The site on this target, a sensor domain-containing diguanylate cyclase from Aeromonas, poses a problem of mixed chemistry. Leucine and valine side chains lie among glutamates, glutamines and arginines on a surface built from helix, strand and loop. A binder has to cover the greasy parts while leaving their polar neighbours either a partner or access to water.

The binder is a nanobody of 113 residues. Nothing here is measured: the structures and the effects on binding are all computed predictions.

Target sequence: MNPQGEVTWLWDRGRVVDRDADGKPLRIMGSHIDITQRKAYEQRLAERANSDALTGLLNRQGFGKAFAQQQHDGAGALLFIDLDDFKGINDQLGHACGDQVLQQMAEWLRLIMPGSALCGRYGGDEFVVHLSRGVSSHALAELADALIGRMQSYVPRPGCSQRVGLSIGIALWEGASLSFRQALEVADQAMYEAKARGKRAWHLLRV

Starting design: DVQLQASGGGSVQAGGSLRLSCVASQNILIFLIMGWYRQVPGSQRERVALILRTSTIYAGSVEGRFTISRDNAKNSIYLQMNNLKPEDSAVYYCRAERSSDYWGQGTQVTVSS

Computed backbone of the complex, before any changes:
Amino acid sequence: MNPQGEVTWLWDRGRVVDRDADGKPLRIMGSHIDITQRKAYEQRLAERANSDALTGLLNRQGFGKAFAQQQHDGAGALLFIDLDDFKGINDQLGHACGDQVLQQMAEWLRLIMPGSALCGRYGGDEFVVHLSRGVSSHALAELADALIGRMQSYVPRPGCSQRVGLSIGIALWEGASLSFRQALEVADQAMYEAKARGKRAWHLLRV
Amino acid sequence: DVQLQASGGGSVQAGGSLRLSCVASQNILIFLIMGWYRQVPGSQRERVALILRTSTIYAGSVEGRFTISRDNAKNSIYLQMNNLKPEDSAVYYCRAERSSDYWGQGTQVTVSS
């Protein structure tokens, strides 16, 4: 809605300088270029502050900000995802391989999750996903199963017998909204149950 | 199966206090979540307070006034409700969940202005 704010500022700067035969500003291009470069720089700084450099997903800080901005109707879901035995991958296959696993996880999140989902890397081997629209428990189970299945079939390095699993905790809430901290506490409790059941699994808690 | 018995409701003046109790028929350590919800006729049930393994969650409207707690020896959770307001009037239900969702029968809280 507010490209007018950016256009108005550039317009004001151009009107002060020059006009063509039709009365339209000629110097708008100069001021427009300057504003564009500054806006691009400011955007890159914000992206670095809110994004994970390895995966391109939101980092912990960026995810929390985006989550707070999306909480309007009270219903939602949060997936808290942990890579089972990720330290073993790093220790046995090296950190470059571990980084590739993290990047692959991010690619699957982008592929599998709805376009409206917020996806972030919360920690070293932890990911978070927020769905702000009413999504059924059945749909959440299908999403979780898809992620688990892809990681179970993934071979971190050719000829390697090592596998990475996923444990997923899902918080599903209706009615009054949850803060990110509250949603994460519920999803973490659900993840605890998934791990207690043998990992490579998901558990959903409805609140 | 699991049965939950809620009690402790009643009528109080605004600014007063009540303590709700919920006694489970089984060891409450088996549950992932226990908590309190409330419902006014014609409205949906609303989350009031939850107790998890290591943390608690409160609705914004009750934070600072209500405290959820648990007594494992008595298989009970409690809701201490202080500085009650007329808008806190509702039927309060306790809930427990692990693989199945269990609800108590409810206890009425009425706060007069």

Numbering runs sequentially along each chain rather than by an antibody scheme, and every residue numbered above 170 belongs to the target. Each round applies mutations chosen by a script to the best design so far.

Round 1 changes I to S at position 57, in CDR2, where the isoleucine rests against the target's helical Q182. The change seems to hurt predicted binding badly, and it is dropped. No reliable pose emerges, possibly because the small, polar serine cannot supply the packing that steadies this loop.

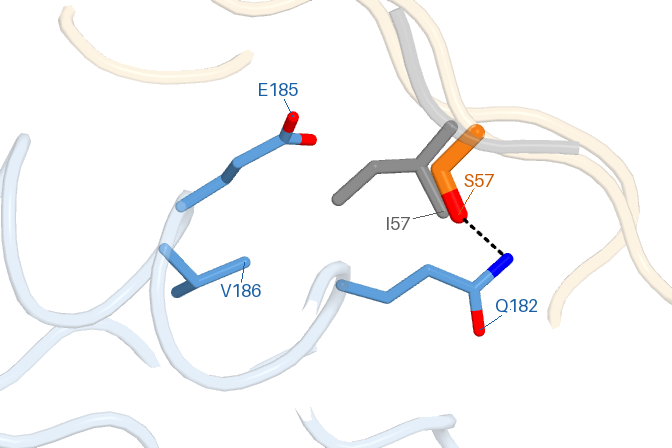
I to S at position 57 near target Q182, E185 and V186, with the old side chain gray, the new one orange and target residues blue. Each close-up shows one of several predicted models, with close polar atoms joined by dashes; some don't hold up in repeat predictions, and the text doesn't count them.

Round 2 combines R to Y at position 53, in CDR2, with E to M at position 97, in CDR3. R53 lies against Y192 and hydrogen-bonds through its backbone to Q189, while E97 only grazes L204, L205 and R206. Introducing the pair leaves predicted affinity about unchanged, so the starting design stays. Y53 now touches Q189, M97 reaches V207 and I33 meets V186. These gains may be cancelled by losses, which include the backbone hydrogen bonds from positions 53 and 58.

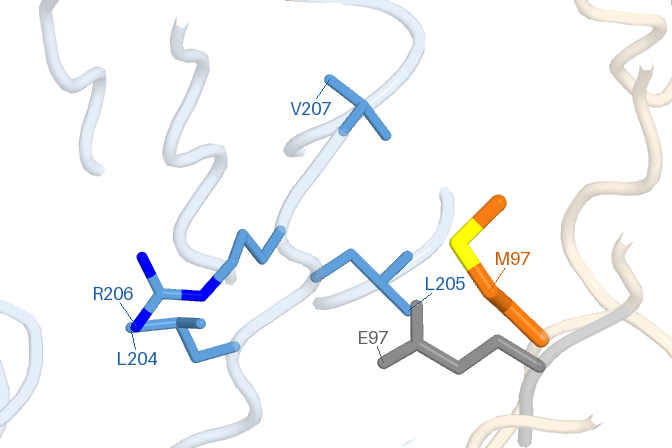
E to M at position 97, beside target L204, L205, R206 and V207.

Round 3 changes S to D at position 99, a CDR3 residue with no lasting target contact. Predicted binding after this mutation is stronger, and D99 is carried forward. The aspartate forms a salt bridge with R197, and S55 settles against E185. The likely gain comes from giving a target arginine an oppositely charged partner.

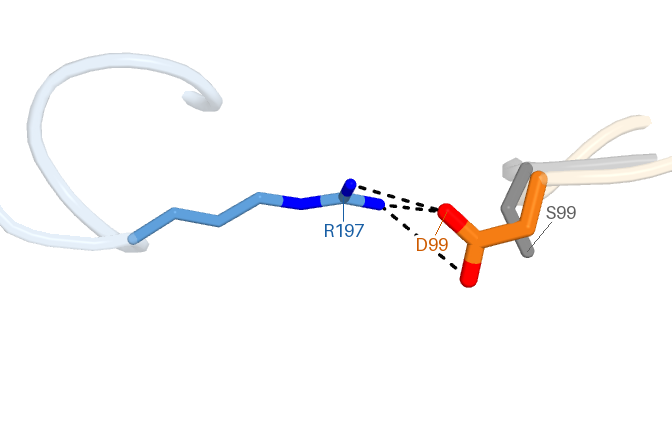
S to D at position 99, with target R197.

Round 4 makes two CDR3 mutations, R to D at position 95 and E to L at position 97. R95 hydrogen-bonds to the backbone of R206, and E97 brushes L205. With both included, the binder is expected to fall far short of the best design so far, and neither is kept. The complex cannot be placed with confidence. Aspartate cannot donate the arginine's hydrogen bond, a plausible cause, although the leucine may contribute.

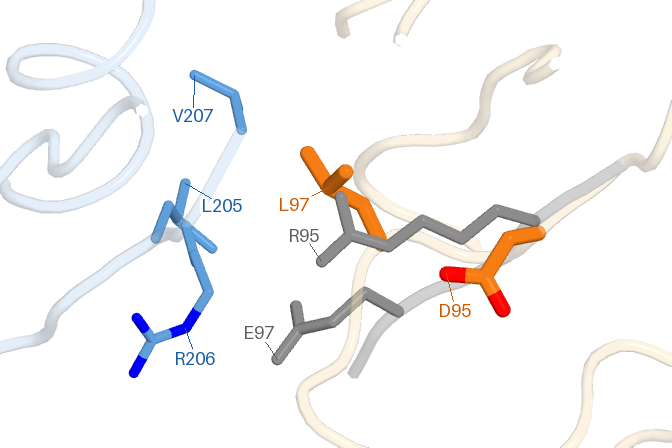
R to D at position 95 and E to L at position 97, laid onto the earlier pose near target L205, R206 and V207.

Round 5 changes S to N at position 55, in CDR2, where the serine touches E185. The change seems to help predicted binding, and N55 is kept. Asparagine lies against the same glutamate. Its longer amide may fit there better, but the contacts alone do not explain the gain.

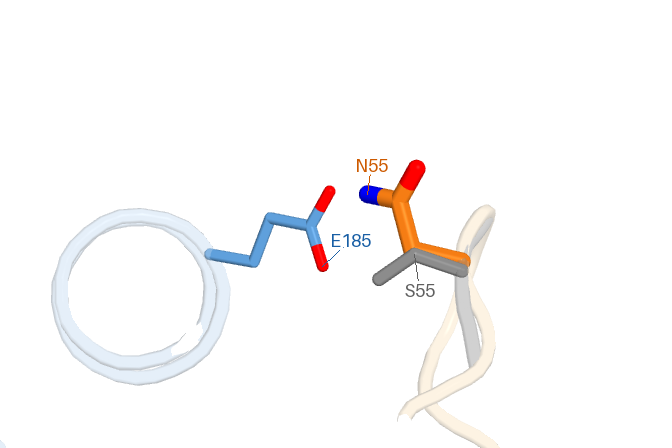
S to N at position 55, with target E185.

Round 6 changes L to P at position 52, a CDR2 leucine nestled against E185 and V186. Introducing proline sharply decreases predicted affinity, so L52 stays. The variant has no dependable pose. Proline lacks leucine's reach and restricts the backbone, so it probably disturbs both the hydrophobic contact and the shape of the loop.

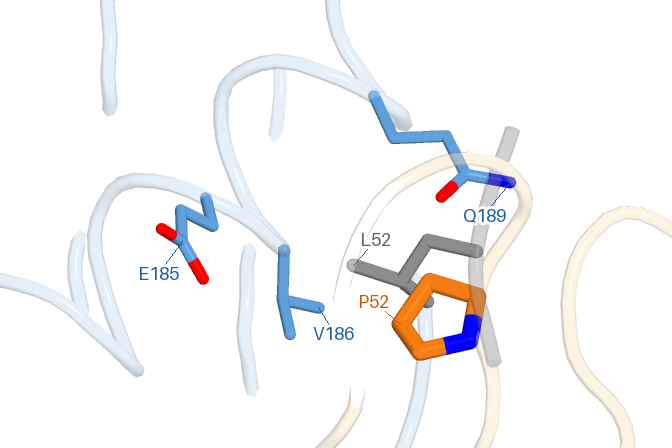
L to P at position 52, near target E185, V186 and Q189.

Round 7 changes I to Y at position 57, replacing the side chain that sits on Q182. Modelled binding afterwards is much weaker, and the mutation is discarded. Again no convincing pose is found. Since a smaller and a larger residue both fare badly, this position appears to need a medium-sized aliphatic group.

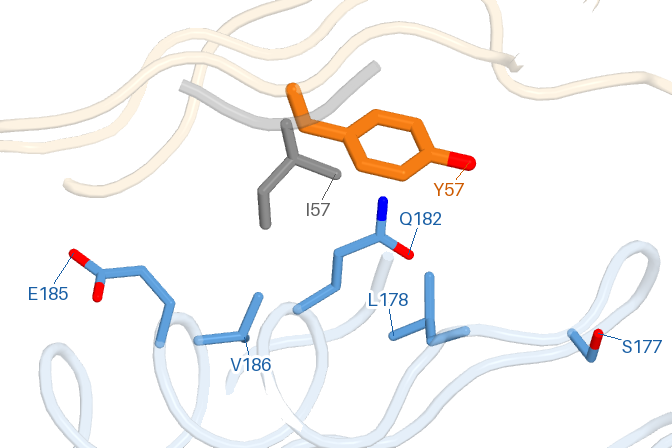
I to Y at position 57, near target L178, Q182, E185 and V186.

Round 8 pairs I to G at position 33, in CDR1, with N to Y at position 55. I33 contacts L205, and N55 contacts E185. As long as both are included, the binder is predicted to trail the best design so far by a wide margin, and the pair is dropped. The pose is too uncertain to read. Glycine may loosen CDR1 and tyrosine may crowd the helix, but this round cannot separate the two.

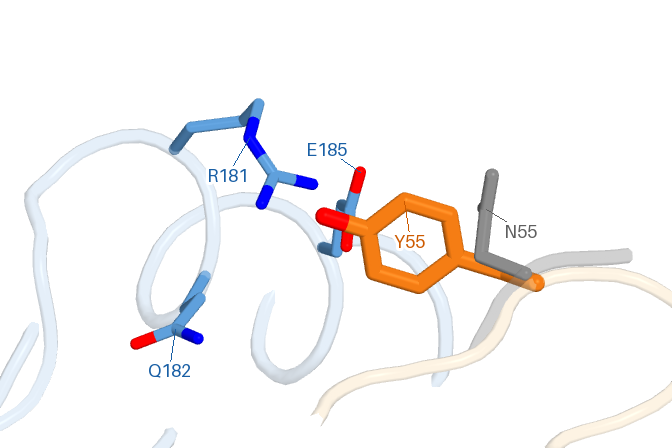
N to Y at position 55, laid onto the earlier pose near target R181, Q182 and E185.

Round 9 combines Y to L at position 58, in CDR2, with D to Y at position 99. The backbone of Y58 hydrogen-bonds to Q182, and D99 pairs with R197. The combination seems to hurt predicted binding and is set aside. L58 only skims Q182, while Y99 hydrogen-bonds to E193 and leans on R197 and H203. Those additions, and others at R47 and R53, apparently do not repay the lost salt bridge and backbone bond.

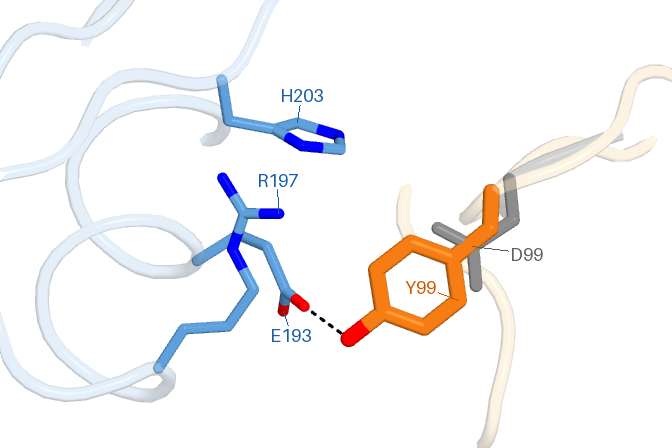
D to Y at position 99, with target E193, R197 and H203.

Round 10 changes R to G at position 95, removing the side chain that bonds to the backbone of R206. Introducing glycine greatly decreases computed affinity, so R95 stays. G95 makes no lasting contact, although E97 now rests on L205. Together with round 4, this suggests that the arginine anchors CDR3 to the target strand; glycine's flexibility may add to the cost.

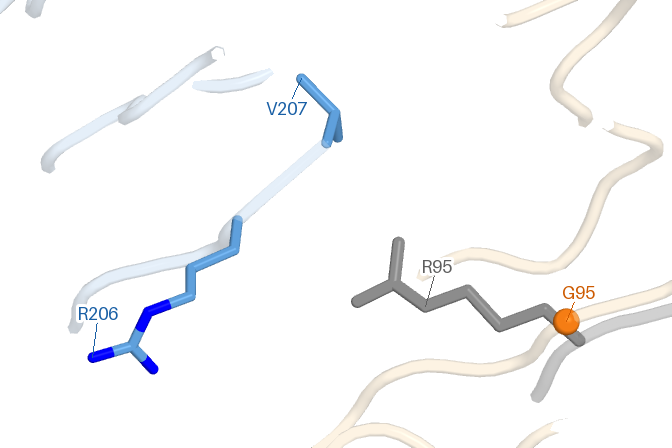
R to G at position 95, near target R206 and V207.

Round 11 changes D to W at position 99, the salt-bridge partner of R197. Predicted binding after the swap is weaker, and D99 is retained. Tryptophan makes only glancing contact with E193 and R197, which suggests that charge pairing matters more here than bulk.

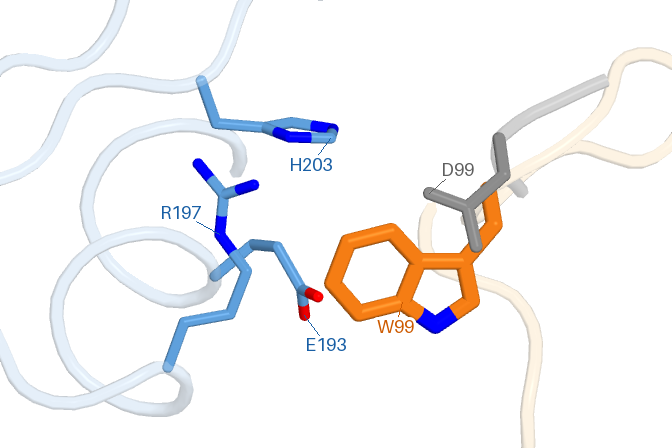
D to W at position 99, with target E193, R197 and H203.

Round 12 changes Y to T at position 58, whose backbone bonds to Q182. With threonine included, the binder is expected to track the best design so far closely, and Y58 stays. T58 makes the same hydrogen bond. A main-chain contact probably does not need the ring, although its loss in round 9 cautions against assuming that any residue will do.

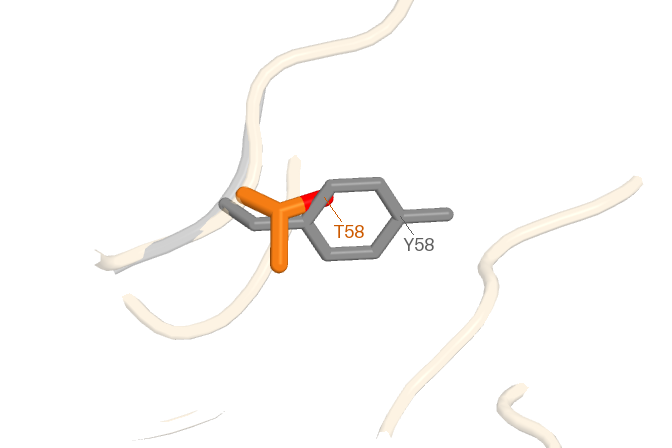
Y to T at position 58, with no target residue close enough to draw.

Round 13 combines L to H at position 32, in CDR1, with D to M at position 99. L32 lies against E193, H203 and L205, and D99 pairs with R197. The double change seems to hurt modelled binding and is not kept. H32 preserves the leucine's contacts and adds a hydrogen bond to E193, while M99 finds no steady partner. The missing salt bridge is the likelier cause, given round 11, but the histidine's own effect is unknown.

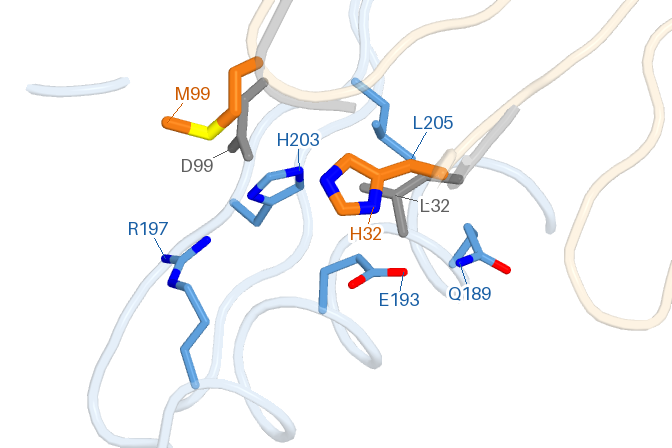
L to H at position 32 and D to M at position 99, near target E193, R197, H203 and L205.

Round 14 changes I to L at position 33, which touches L205. Introducing leucine leaves predicted affinity essentially unchanged, and I33 remains. L33 meets the same target residue, so the two isomers presumably offer a similar nonpolar surface.

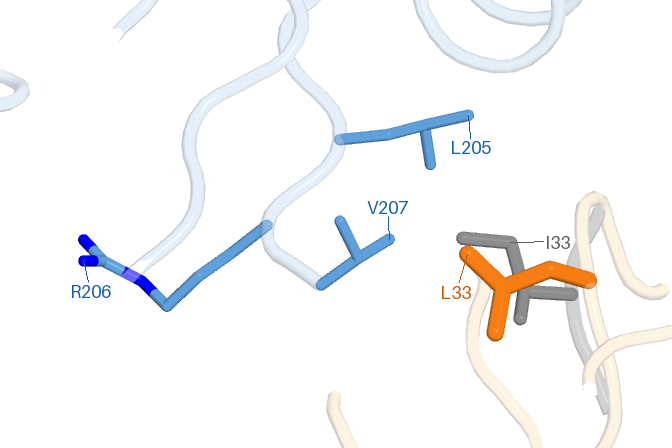
I to L at position 33, beside target L205, R206 and V207.

Round 15 makes N to Y at position 55 alone, replacing the asparagine next to E185. Computed binding after this mutation is weaker, so N55 stays. Y55 touches E185 and D188 and hydrogen-bonds to the latter, while L52 trades its E185 contact for Q189. The ring may shift CDR2 at a cost that outweighs the new bond. The loss is milder than in round 8, implying that G33 adds harm there.

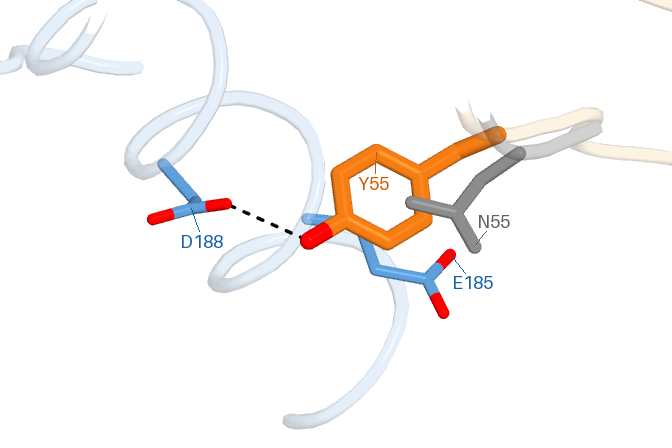
N to Y at position 55, with target E185 and D188.

Round 16 makes two CDR3 mutations, E to Q at position 97 and D to E at position 101. E97 scarcely reaches L205, and D101 has no stable contact. As long as both are included, the binder is predicted to outbind the best design so far, and both are carried forward. Q97 rests on L205 and hydrogen-bonds to the backbone of R206, while E101 stays unengaged. The backbone of R98 also bonds to H203, and L52 meets Q189. Glutamine can donate a hydrogen bond where glutamate cannot, a plausible explanation, but neither mutation is tested alone.

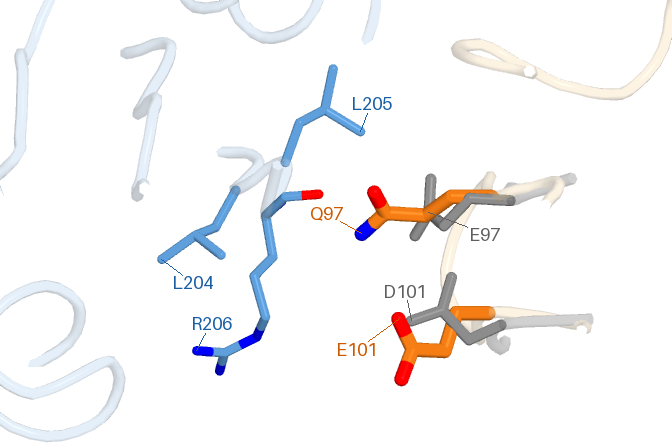
E to Q at position 97 and D to E at position 101, with target L204, L205 and R206.

Round 17 changes L to A at position 32, where the leucine contacts E193, H203 and L205. The change seems to help predicted binding, and A32 is kept. Alanine still touches E193 and L205 but not H203, and I33 leaves L205. The contacts do not account for the gain, though a smaller side chain may relieve crowding.

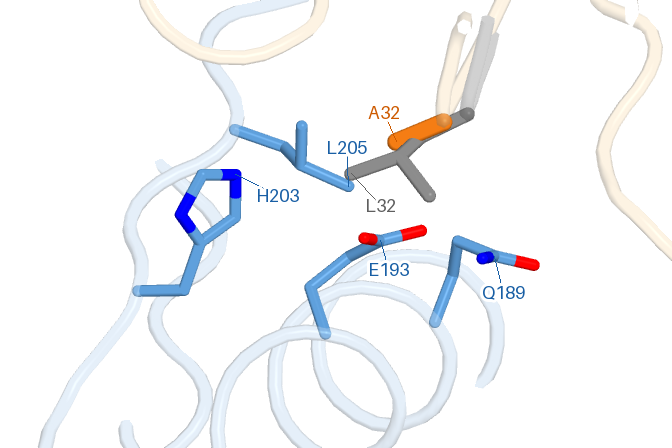
L to A at position 32, near target Q189, E193, H203 and L205.

The best design overall carries L to A at position 32, S to N at position 55, E to Q at position 97, S to D at position 99 and D to E at position 101. It is predicted to bind far better than the starting design, with a confidently modelled interface.

Final design: DVQLQASGGGSVQAGGSLRLSCVASQNILIFAIMGWYRQVPGSQRERVALILRTNTIYAGSVEGRFTISRDNAKNSIYLQMNNLKPEDSAVYYCRAQRDSEYWGQGTQVTVSS

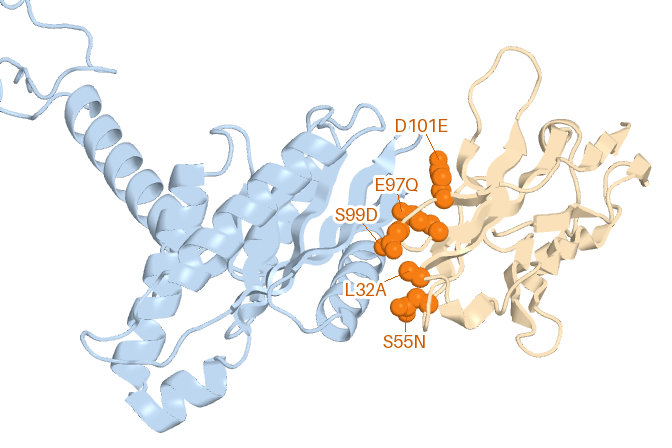
The whole final complex, with the target pale blue, the binder pale orange and side chains that differ from the start as orange spheres.

The predictions favor a binder that holds both the helical surface and the neighbouring strand. On the helical side, they favor aliphatic packing from L52 on V186 and Q189 and from I57 on Q182, a modest amide at position 55 beside E185, and aspartate at position 99 opposite R197. Positions 53 and 58 add backbone hydrogen bonds. On the strand side, they favor hydrogen-bond donors facing the backbone of R206, namely R95 and probably Q97, with a small residue at position 32 between E193 and L205. Framework R47 and CDR2 L50 cover V207, but their importance is untested.

The predictions argue against removing R95 or the charge at position 99, and against proline at 52, serine or tyrosine at 57, tyrosine at 55 and probably glycine at 33. On this surface, matched charges and well-placed hydrogen bonds appear to be worth more than the extra contacts of a larger side chain.